# Designing a nanobody against a YwqH-like protein

The target is a YwqH-like family protein from Bacillaceae.

Target sequence: MSYLNTLYARRNRVSNQLHQTRQQHATASDEVSRLSTAVSNLQSAVSDLRSSKSKIDKLTIQASSWKGEKESTFSNRYSSYQSAVNRYSNKADDAKECMEDDLRRAEERRQSLAANISNLQWSINSLDNQIRWERMSQQKG

Starting nanobody, numbered sequentially along the chain: QVQLVESGGGLVQVGGSLRLSCVVSGSSFSFATIGWYRQAPGKRREMVADIDPLGDAAYAGSVKGRFTISRDNAKKTSYLQMNNVKPEDTGVYYCRLAAPPPYWGQGTQVTVSS

A model of the two together, with the target as the first chain:
């Protein structure tokens, strides 16, 4: 088998790997885009929840305006409501942090695939120069 | 900024063994084919062996079965193991990093004595 044929076979292999890596990069780019949108949507929802909570917290129901069991019952239920909203808000913050970690990992994978594409392109250019050199050497032969 | 330094050349008896090393500094060793070429007095420089980034090795017919090329990407080093050497293996051995443009080492002399 001639050395020139070896170079062509190597170029074919790298070209196929480049094609496969580009497909993987496109899939990873879609994942990053979807996660980025999901994080943004969750952040907006958490902000909306906190704004609504702030407006409700500013509502003051004077204990002295209420008498008897109705005042006590209302105060207890309002406190329970505030506790539930706080728990939900905290769970949403935790979920956002988990999604941000997933986004970071997906972006790292996308960047690694992009670097591989760049390296494979460099390899093809190097092989093309080797093939040109080998052709010239054989013609001059 | 790319430099290739060969070592390991010298005098070897017919049928003996010798190991050449080529250390590459700078640049993209991991992504380039590295090869060994030799030049005997009065002859053109000829390919002896090369090895691509994936470890696919190719050999000149005159050295197949006797020489083995390898690479260590962590050390940016290529090795040429020369076994069962013959008088025709005498020459200056150069390493080459296949980049545009290619880089060459200074060469190391191998002399096979009877």
């Amino acid at each position: 088998m001639s050395y020139l044929n070896t170079l062509y076979a190597r170029r074919n292999r790298v070209s196929n790997q480049l094609h496969q890596t580009r497909q993987q990069h496109a899939t990873a780019s879609d994942e990053v885009s979807r996660l980025s949108t999901a994080v943004s949507n969750l952040q907006s929802a958490v902000s909306d929840l906190r704004s609504s909570k702030s407006k409700i917290d500013k509502l003051t129901i004077q204990a002295s305006s209420w008498k008897g069991e109705k005042e006590s019952t209302f105060s207890n239920r309002y406190s329970s409501y505030q506790s539930a909203v706080n728990r939900y808000s905290n769970k949403a913050d935790d979920a956002k942090e988990c999604m941000e970690d997933d986004l970071r990992r997906a972006e790292e994978r996308r960047q690694s695939l992009a670097a591989n594409i760049s390296n494979l392109q460099w390899s093809i250019n190097s092989l093309d120069n080797q093939i040109r050199w080998e052709r010239m050497s054989q013609q001059k032969g | 900024q790319v430099q290739l330094v060969e070592s390991g050349g010298g005098l070897v008896q017919v049928g003996g063994s010798l190991r050449l090393s080529c250390v590459v500094s700078g640049s993209s060793f991991s992504f380039a084919t590295i090869g060994w070429y030799r030049q005997a007095p009065g002859k053109r420089r000829e390919m002896v062996a090369d090895i691509d980034p994936l470890g696919d090795a190719a050999y000149a017919g005159s050295v197949k079965g006797r020489f083995t090329i390898s690479r260590d990407n962590a050390k940016k080093t290529s090795y040429l193991q020369m076994n069962n050497v013959k008088p025709e293996d005498t020459g200056v051995y150069y390493c080459r990093l296949a980049a545009p443009p290619p880089y060459w080492g200074q060469g190391t002399q191998v002399t096979v004595s009877s």

All structures and effects described here are computed predictions, and none has been confirmed by experiment.

## CDR3 and CDR1 beside target Ser126 and Gln130

The first variant carries p.Ala98Leu in the nanobody's CDR3, where alanine makes a backbone hydrogen bond to target Ser126. The substitution is predicted to be neutral, so the starting design remains the baseline, the best design so far. Leucine keeps the hydrogen bond and also rests against target Gln130. A backbone bond can survive a change of side chain, and the added contact with a polar residue apparently contributes little.

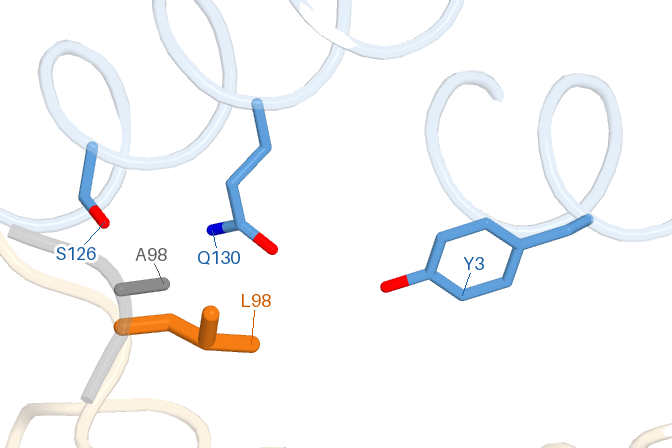
The p.Ala98Leu site with target Tyr3, Ser126 and Gln130, showing the old side chain in gray, the new one in orange and target residues in blue. Only one of the repeated predictions is pictured each time, with dashes for its possible hydrogen bonds; only those that persist from model to model count as bonds in the text.

In CDR1, p.Thr33Ser removes a methyl group from a residue that only grazes target Arg10. Predicted affinity rises, and this variant becomes the baseline. Serine lies at the edge of contact with target Arg10 and Gln130. Such faint contacts do not explain the gain, although a smaller, unbranched side chain may let the loop settle more easily.

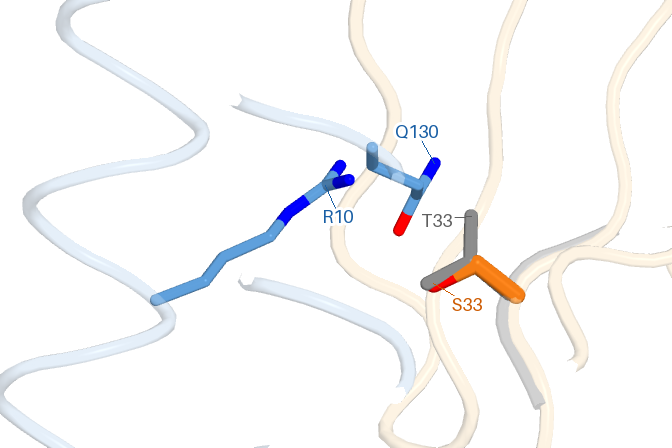
The p.Thr33Ser site with target Arg10 and Gln130.

Next door, binder Ala32 sits against target Trp122, and p.Ala32Asn replaces its methyl group with a larger, polar side chain. The change is predicted to be severely damaging and is discarded. The variant has no reliably modelled binding position, so its contacts cannot be interpreted. One possibility is that this part of CDR1 has little room for an amide.

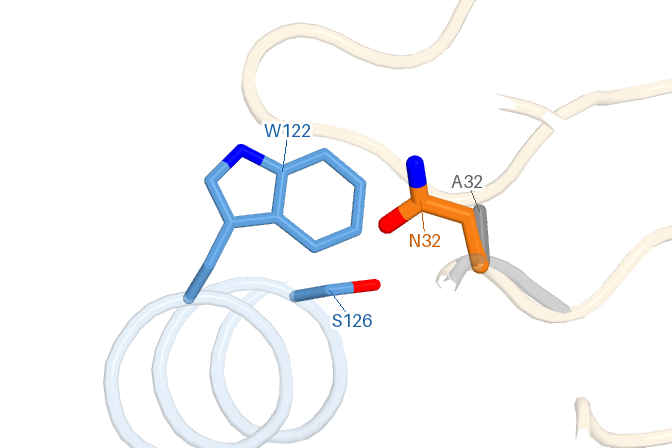
The p.Ala32Asn variant superimposed on the baseline pose, with target Trp122 and Ser126.

The substitution p.Ser33Pro returns to the binder serine that lightly brushes target Arg10 and Gln130. The modelled interaction gets weaker, and Ser33 stays. The position of this variant on the target is also uncertain. Proline restricts the backbone and lacks an amide hydrogen, so it may disturb the base of CDR1 even where the side chain does little at the interface.

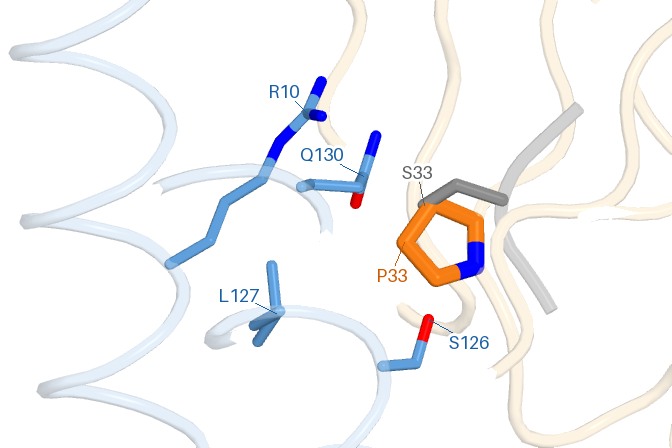
The p.Ser33Pro site with target Arg10, Ser126, Leu127 and Gln130.

## CDR2 at the target's amino terminus

Binder Ala58 in CDR2 touches Tyr3, near the start of the target's first helix. Enlarging it with p.Ala58Trp is predicted to be advantageous, and the baseline now carries both Ser33 and Trp58. Tryptophan lies against target Tyr3 and Thr6 and forms a hydrogen bond to the backbone of target Met1. Its indole ring offers a broad surface and a hydrogen bond donor, which probably lets it use space that alanine leaves empty.

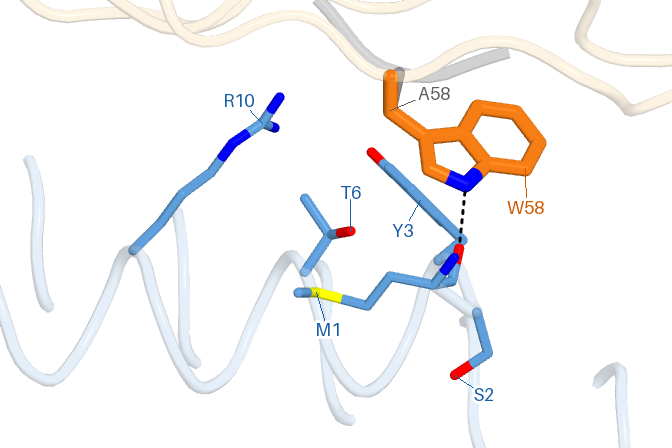
The p.Ala58Trp site with target Met1, Ser2, Tyr3, Thr6 and Arg10.

With p.Trp58Val, a compact, branched side chain replaces the ring that reaches target Met1, Tyr3 and Thr6. Predicted affinity falls sharply, and tryptophan is retained. Valine still touches Tyr3 and Thr6 but loses the bond to Met1, while binder Pro100 gains a contact with target Asn125. Merely touching the same helix residues seems insufficient. The area covered, the hydrogen bond or both are likely to matter.

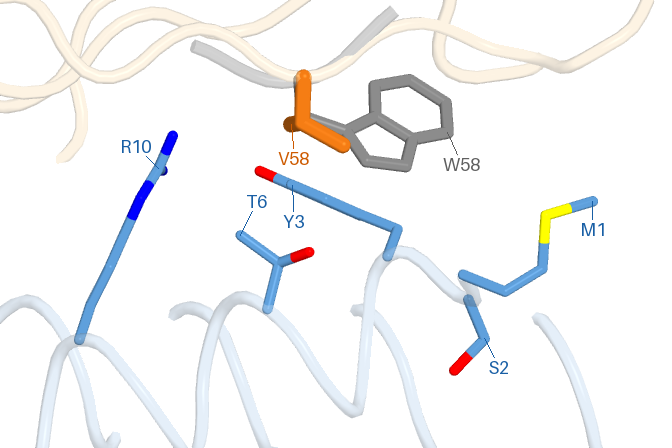
The p.Trp58Val site with target Met1, Ser2, Tyr3, Thr6 and Arg10.

The variant p.Trp58Ser exchanges the same ring, with the same target partners, for a small polar group. It is predicted to be strongly deleterious and is not kept. Serine contacts only target Tyr3, and binder Pro100 again picks up target Asn125. The hydroxyl does not replace the bond to Met1, presumably because it cannot reach. Alanine, valine and serine all fare worse than tryptophan, suggesting that this site rewards a large side chain.

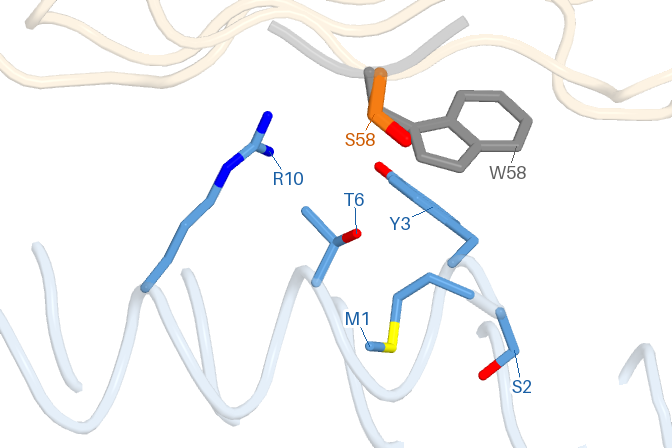
The p.Trp58Ser site with target Met1, Ser2, Tyr3, Thr6 and Arg10.

## CDR1 on target Asn119 and Trp122

Binder Phe31 rests on target Asn119 and Trp122, and its backbone forms a hydrogen bond to target Ser123. Introducing a more polar ring through p.Phe31His is predicted to be tolerated, with no clear gain, so the baseline keeps phenylalanine. Histidine preserves these contacts and adds a hydrogen bond to Asn119. A flat aromatic shape may be what counts, with the new bond offset by the cost of removing water from a polar ring.

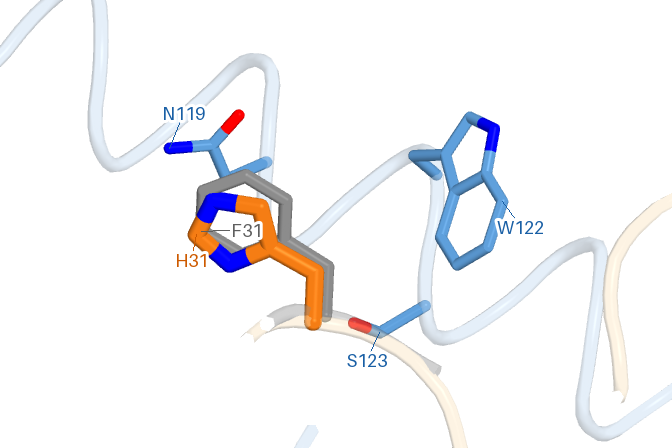
The p.Phe31His site with target Asn119, Trp122 and Ser123.

## CDR2 between the target's helices

In CDR2, Asp52 lies against target Arg10 and forms salt bridges with Arg10 and Arg13. The substitution p.Asp52Leu keeps a branched shape but removes the charge. It is predicted to be very harmful, and aspartate stays. No dependable pose emerges for the variant. The likely problem is that a hydrocarbon side chain cannot balance the positive charge of the target's arginines.

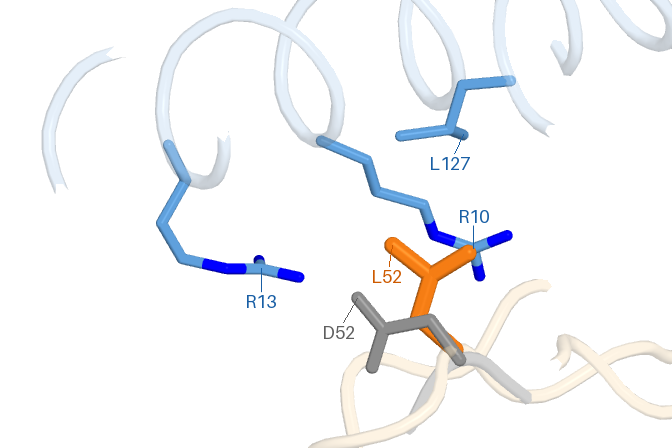
The p.Asp52Leu variant superimposed on the baseline pose, with target Arg10, Arg13 and Leu127.

The adjacent binder residue, Pro53, has no consistent contact with the target. With p.Pro53Ile the modelled interaction gets stronger, and Ile53 joins Ser33 and Trp58 in the baseline. Isoleucine reaches target Ser123, and contacts shift elsewhere too. Binder Ser30 gains a hydrogen bond to target Asn119, binder Phe31 settles against target Ser123, and binder Leu54 meets target Val14. Meanwhile, binder Ser28, Ala32 and Ala99 lose their contacts with target Trp122. The benefit may therefore reflect a repositioning of the loops as well as the new side chain itself.

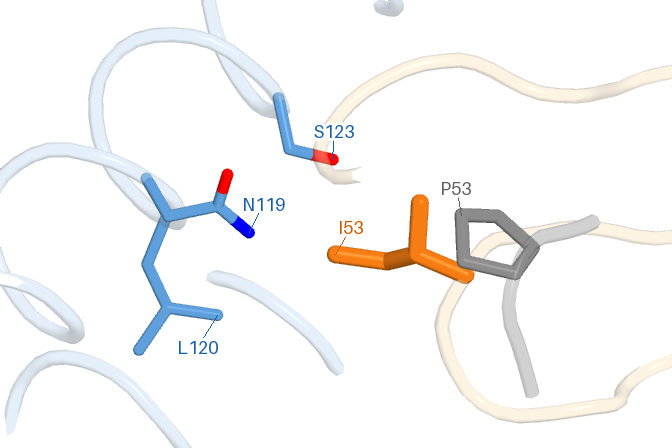
The p.Pro53Ile site with target Asn119, Leu120 and Ser123.

## CDR1 and CDR3 along the helix bearing target Ser123

Binder Phe31 now covers target Asn119, Trp122 and Ser123, still with its backbone bond to Ser123. The variant p.Phe31Leu keeps the position hydrophobic but removes the ring. Predicted affinity falls steeply, and the baseline is unchanged. Leucine retains the backbone bond and touches Asn119 and Trp122, but no longer lies against Ser123. Binder Ala32, Ala99 and Pro100 move onto target Trp122. Binder Ser30 loses a hydrogen bond to target Asn119, and binder Leu54 and Asp56 lose packing with target Val14 and Arg10, respectively. Much of the arrangement that arrived with Ile53 is undone, suggesting that the ring helps hold it in place.

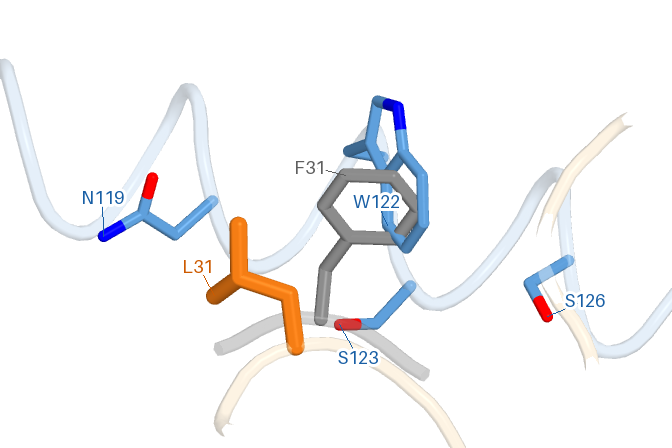
The p.Phe31Leu site with target Asn119, Trp122, Ser123 and Ser126.

Binder Ser30 hydrogen bonds to target Asn119 through both its side chain and its backbone. Removing the side chain with p.Ser30Gly is predicted to be highly damaging, so serine remains. Glycine makes no lasting target contact, and binder Pro100 loses its hold on target Ser126. Losing the hydroxyl accounts for the side-chain bond, while glycine's flexibility may explain why the backbone bond disappears too.

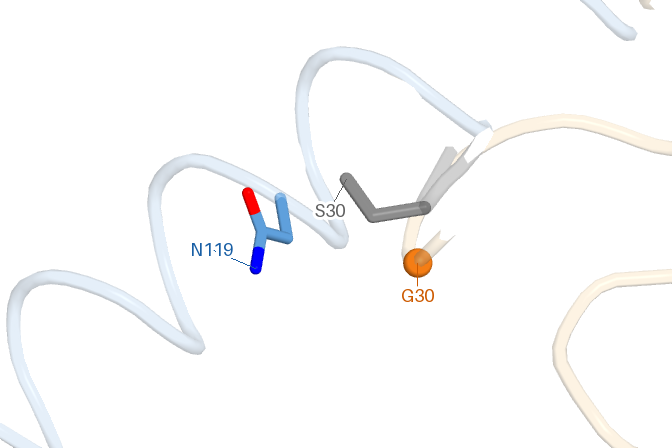
The p.Ser30Gly site with target Asn119.

The substitution p.Ala32Asn appears again, now on a baseline in which binder Ala32 only skims target Ser126. It is once more predicted to be strongly deleterious and is set aside. Asparagine forms a hydrogen bond to Ser126, but binder Ser30 loses a bond to target Asn119, and binder Phe31 loses both its backbone bond and its packing with target Ser123. Accommodating the larger residue seems to displace its neighbours. A new hydrogen bond can cost more than it provides.

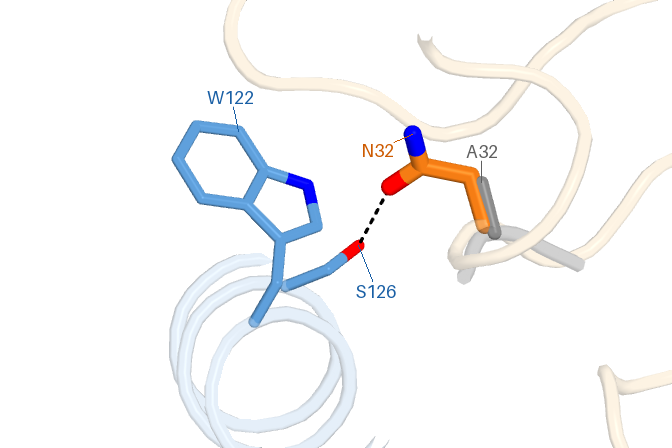
The p.Ala32Asn site with target Trp122 and Ser126.

In CDR3, Pro100 rests against target Ser126. Replacing it through p.Pro100Ile is predicted to be harmless but brings no clear advantage, and proline is kept. Isoleucine spreads across target Asn125, Ser126 and Asn129. As with leucine at binder position 98, extra hydrocarbon against this polar surface appears to add little.

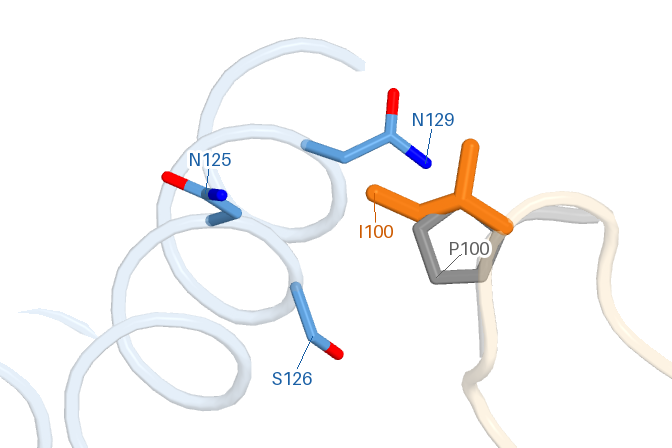
The p.Pro100Ile site with target Asn125, Ser126 and Asn129.

The variant p.Phe31Val puts a short, branched side chain in place of the binder ring that spans target Asn119, Trp122 and Ser123. The modelled interaction gets much weaker, and phenylalanine stays. Valine touches Asn119 and Trp122 but loses Ser123 altogether, including the backbone bond. Binder Ser30 loses a hydrogen bond to target Asn119, binder Asp56 loses packing with target Arg10, and binder Pro100 shifts from target Ser126 to Trp122. Taken with the leucine result and the tolerance of histidine on an earlier baseline, this suggests that ring shape matters more than hydrophobicity alone.

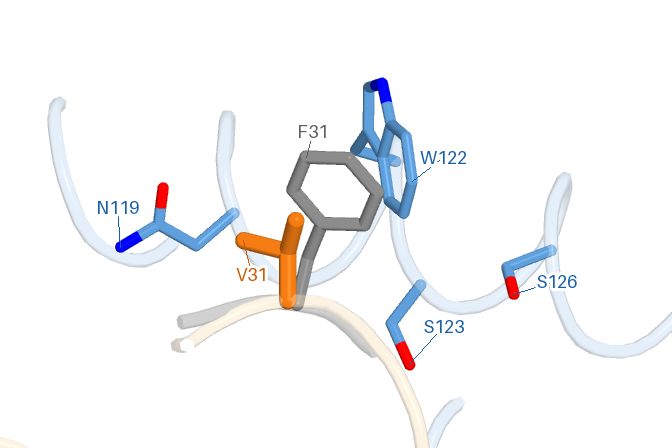
The p.Phe31Val site with target Asn119, Trp122, Ser123 and Ser126.

## CDR2 at target Tyr3 and Arg10

Binder Asp50 lies against target Tyr3, hydrogen bonds to it and forms a salt bridge with target Arg10. The substitution p.Asp50Ser leaves the position polar but uncharged. It is predicted to be very harmful, and aspartate is retained. Serine keeps both kinds of contact with Tyr3 and makes side-chain and backbone hydrogen bonds to Arg10, but the salt bridge is gone. Neutral hydrogen bonds are apparently a poor replacement for a negative charge beside this arginine.

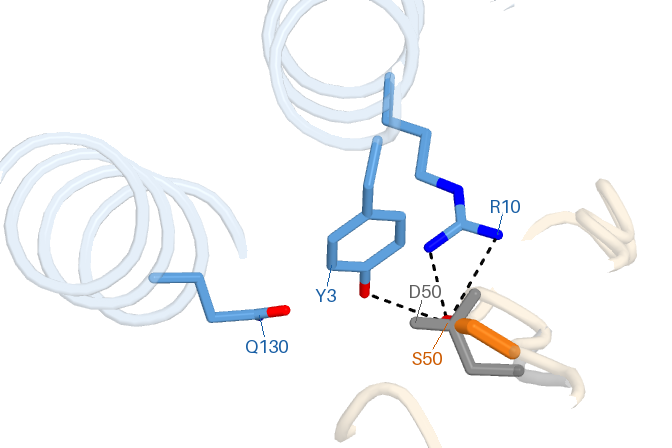
The p.Asp50Ser site with target Tyr3, Arg10 and Gln130.

## The resulting interface

The best design overall is p.Thr33Ser/p.Pro53Ile/p.Ala58Trp. Its predicted binding is much stronger than that of the starting nanobody, although confidence in the modelled interface is only moderate.

Final sequence: QVQLVESGGGLVQVGGSLRLSCVVSGSSFSFASIGWYRQAPGKRREMVADIDILGDAWYAGSVKGRFTISRDNAKKTSYLQMNNVKPEDTGVYYCRLAAPPPYWGQGTQVTVSS

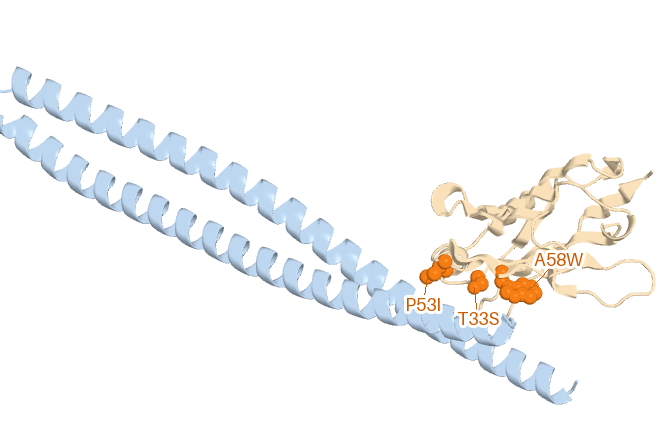
The final complex, with the target in pale blue, the nanobody in pale orange and the side chains that differ from the start as orange spheres.

## What the predictions favor

Near target Arg10 and Arg13, the predictions favor negative charge. Binder Asp50, Asp52 and Asp56 supply it, and removing it at position 50 or 52 is very costly. Target Tyr3 and Thr6 suit a large ring at binder position 58. The Trp58 bond to target Met1 is absent from the final model, so its packing is the more consistent feature.

Along target Asn119, Trp122 and Ser123, the predictions favor an aromatic ring at binder position 31, a hydrogen-bonding serine at 30 and isoleucine over proline at 53. Small residues, alanine and serine, do best among those tried at 32 and 33.

The changes to avoid are uncharged replacements for Asp50 or Asp52, small side chains at 58, aliphatic ones at 31, glycine at 30, asparagine at 32 and proline at 33. Larger hydrophobic residues at CDR3 positions 98 and 100 add contacts without a clear predicted benefit.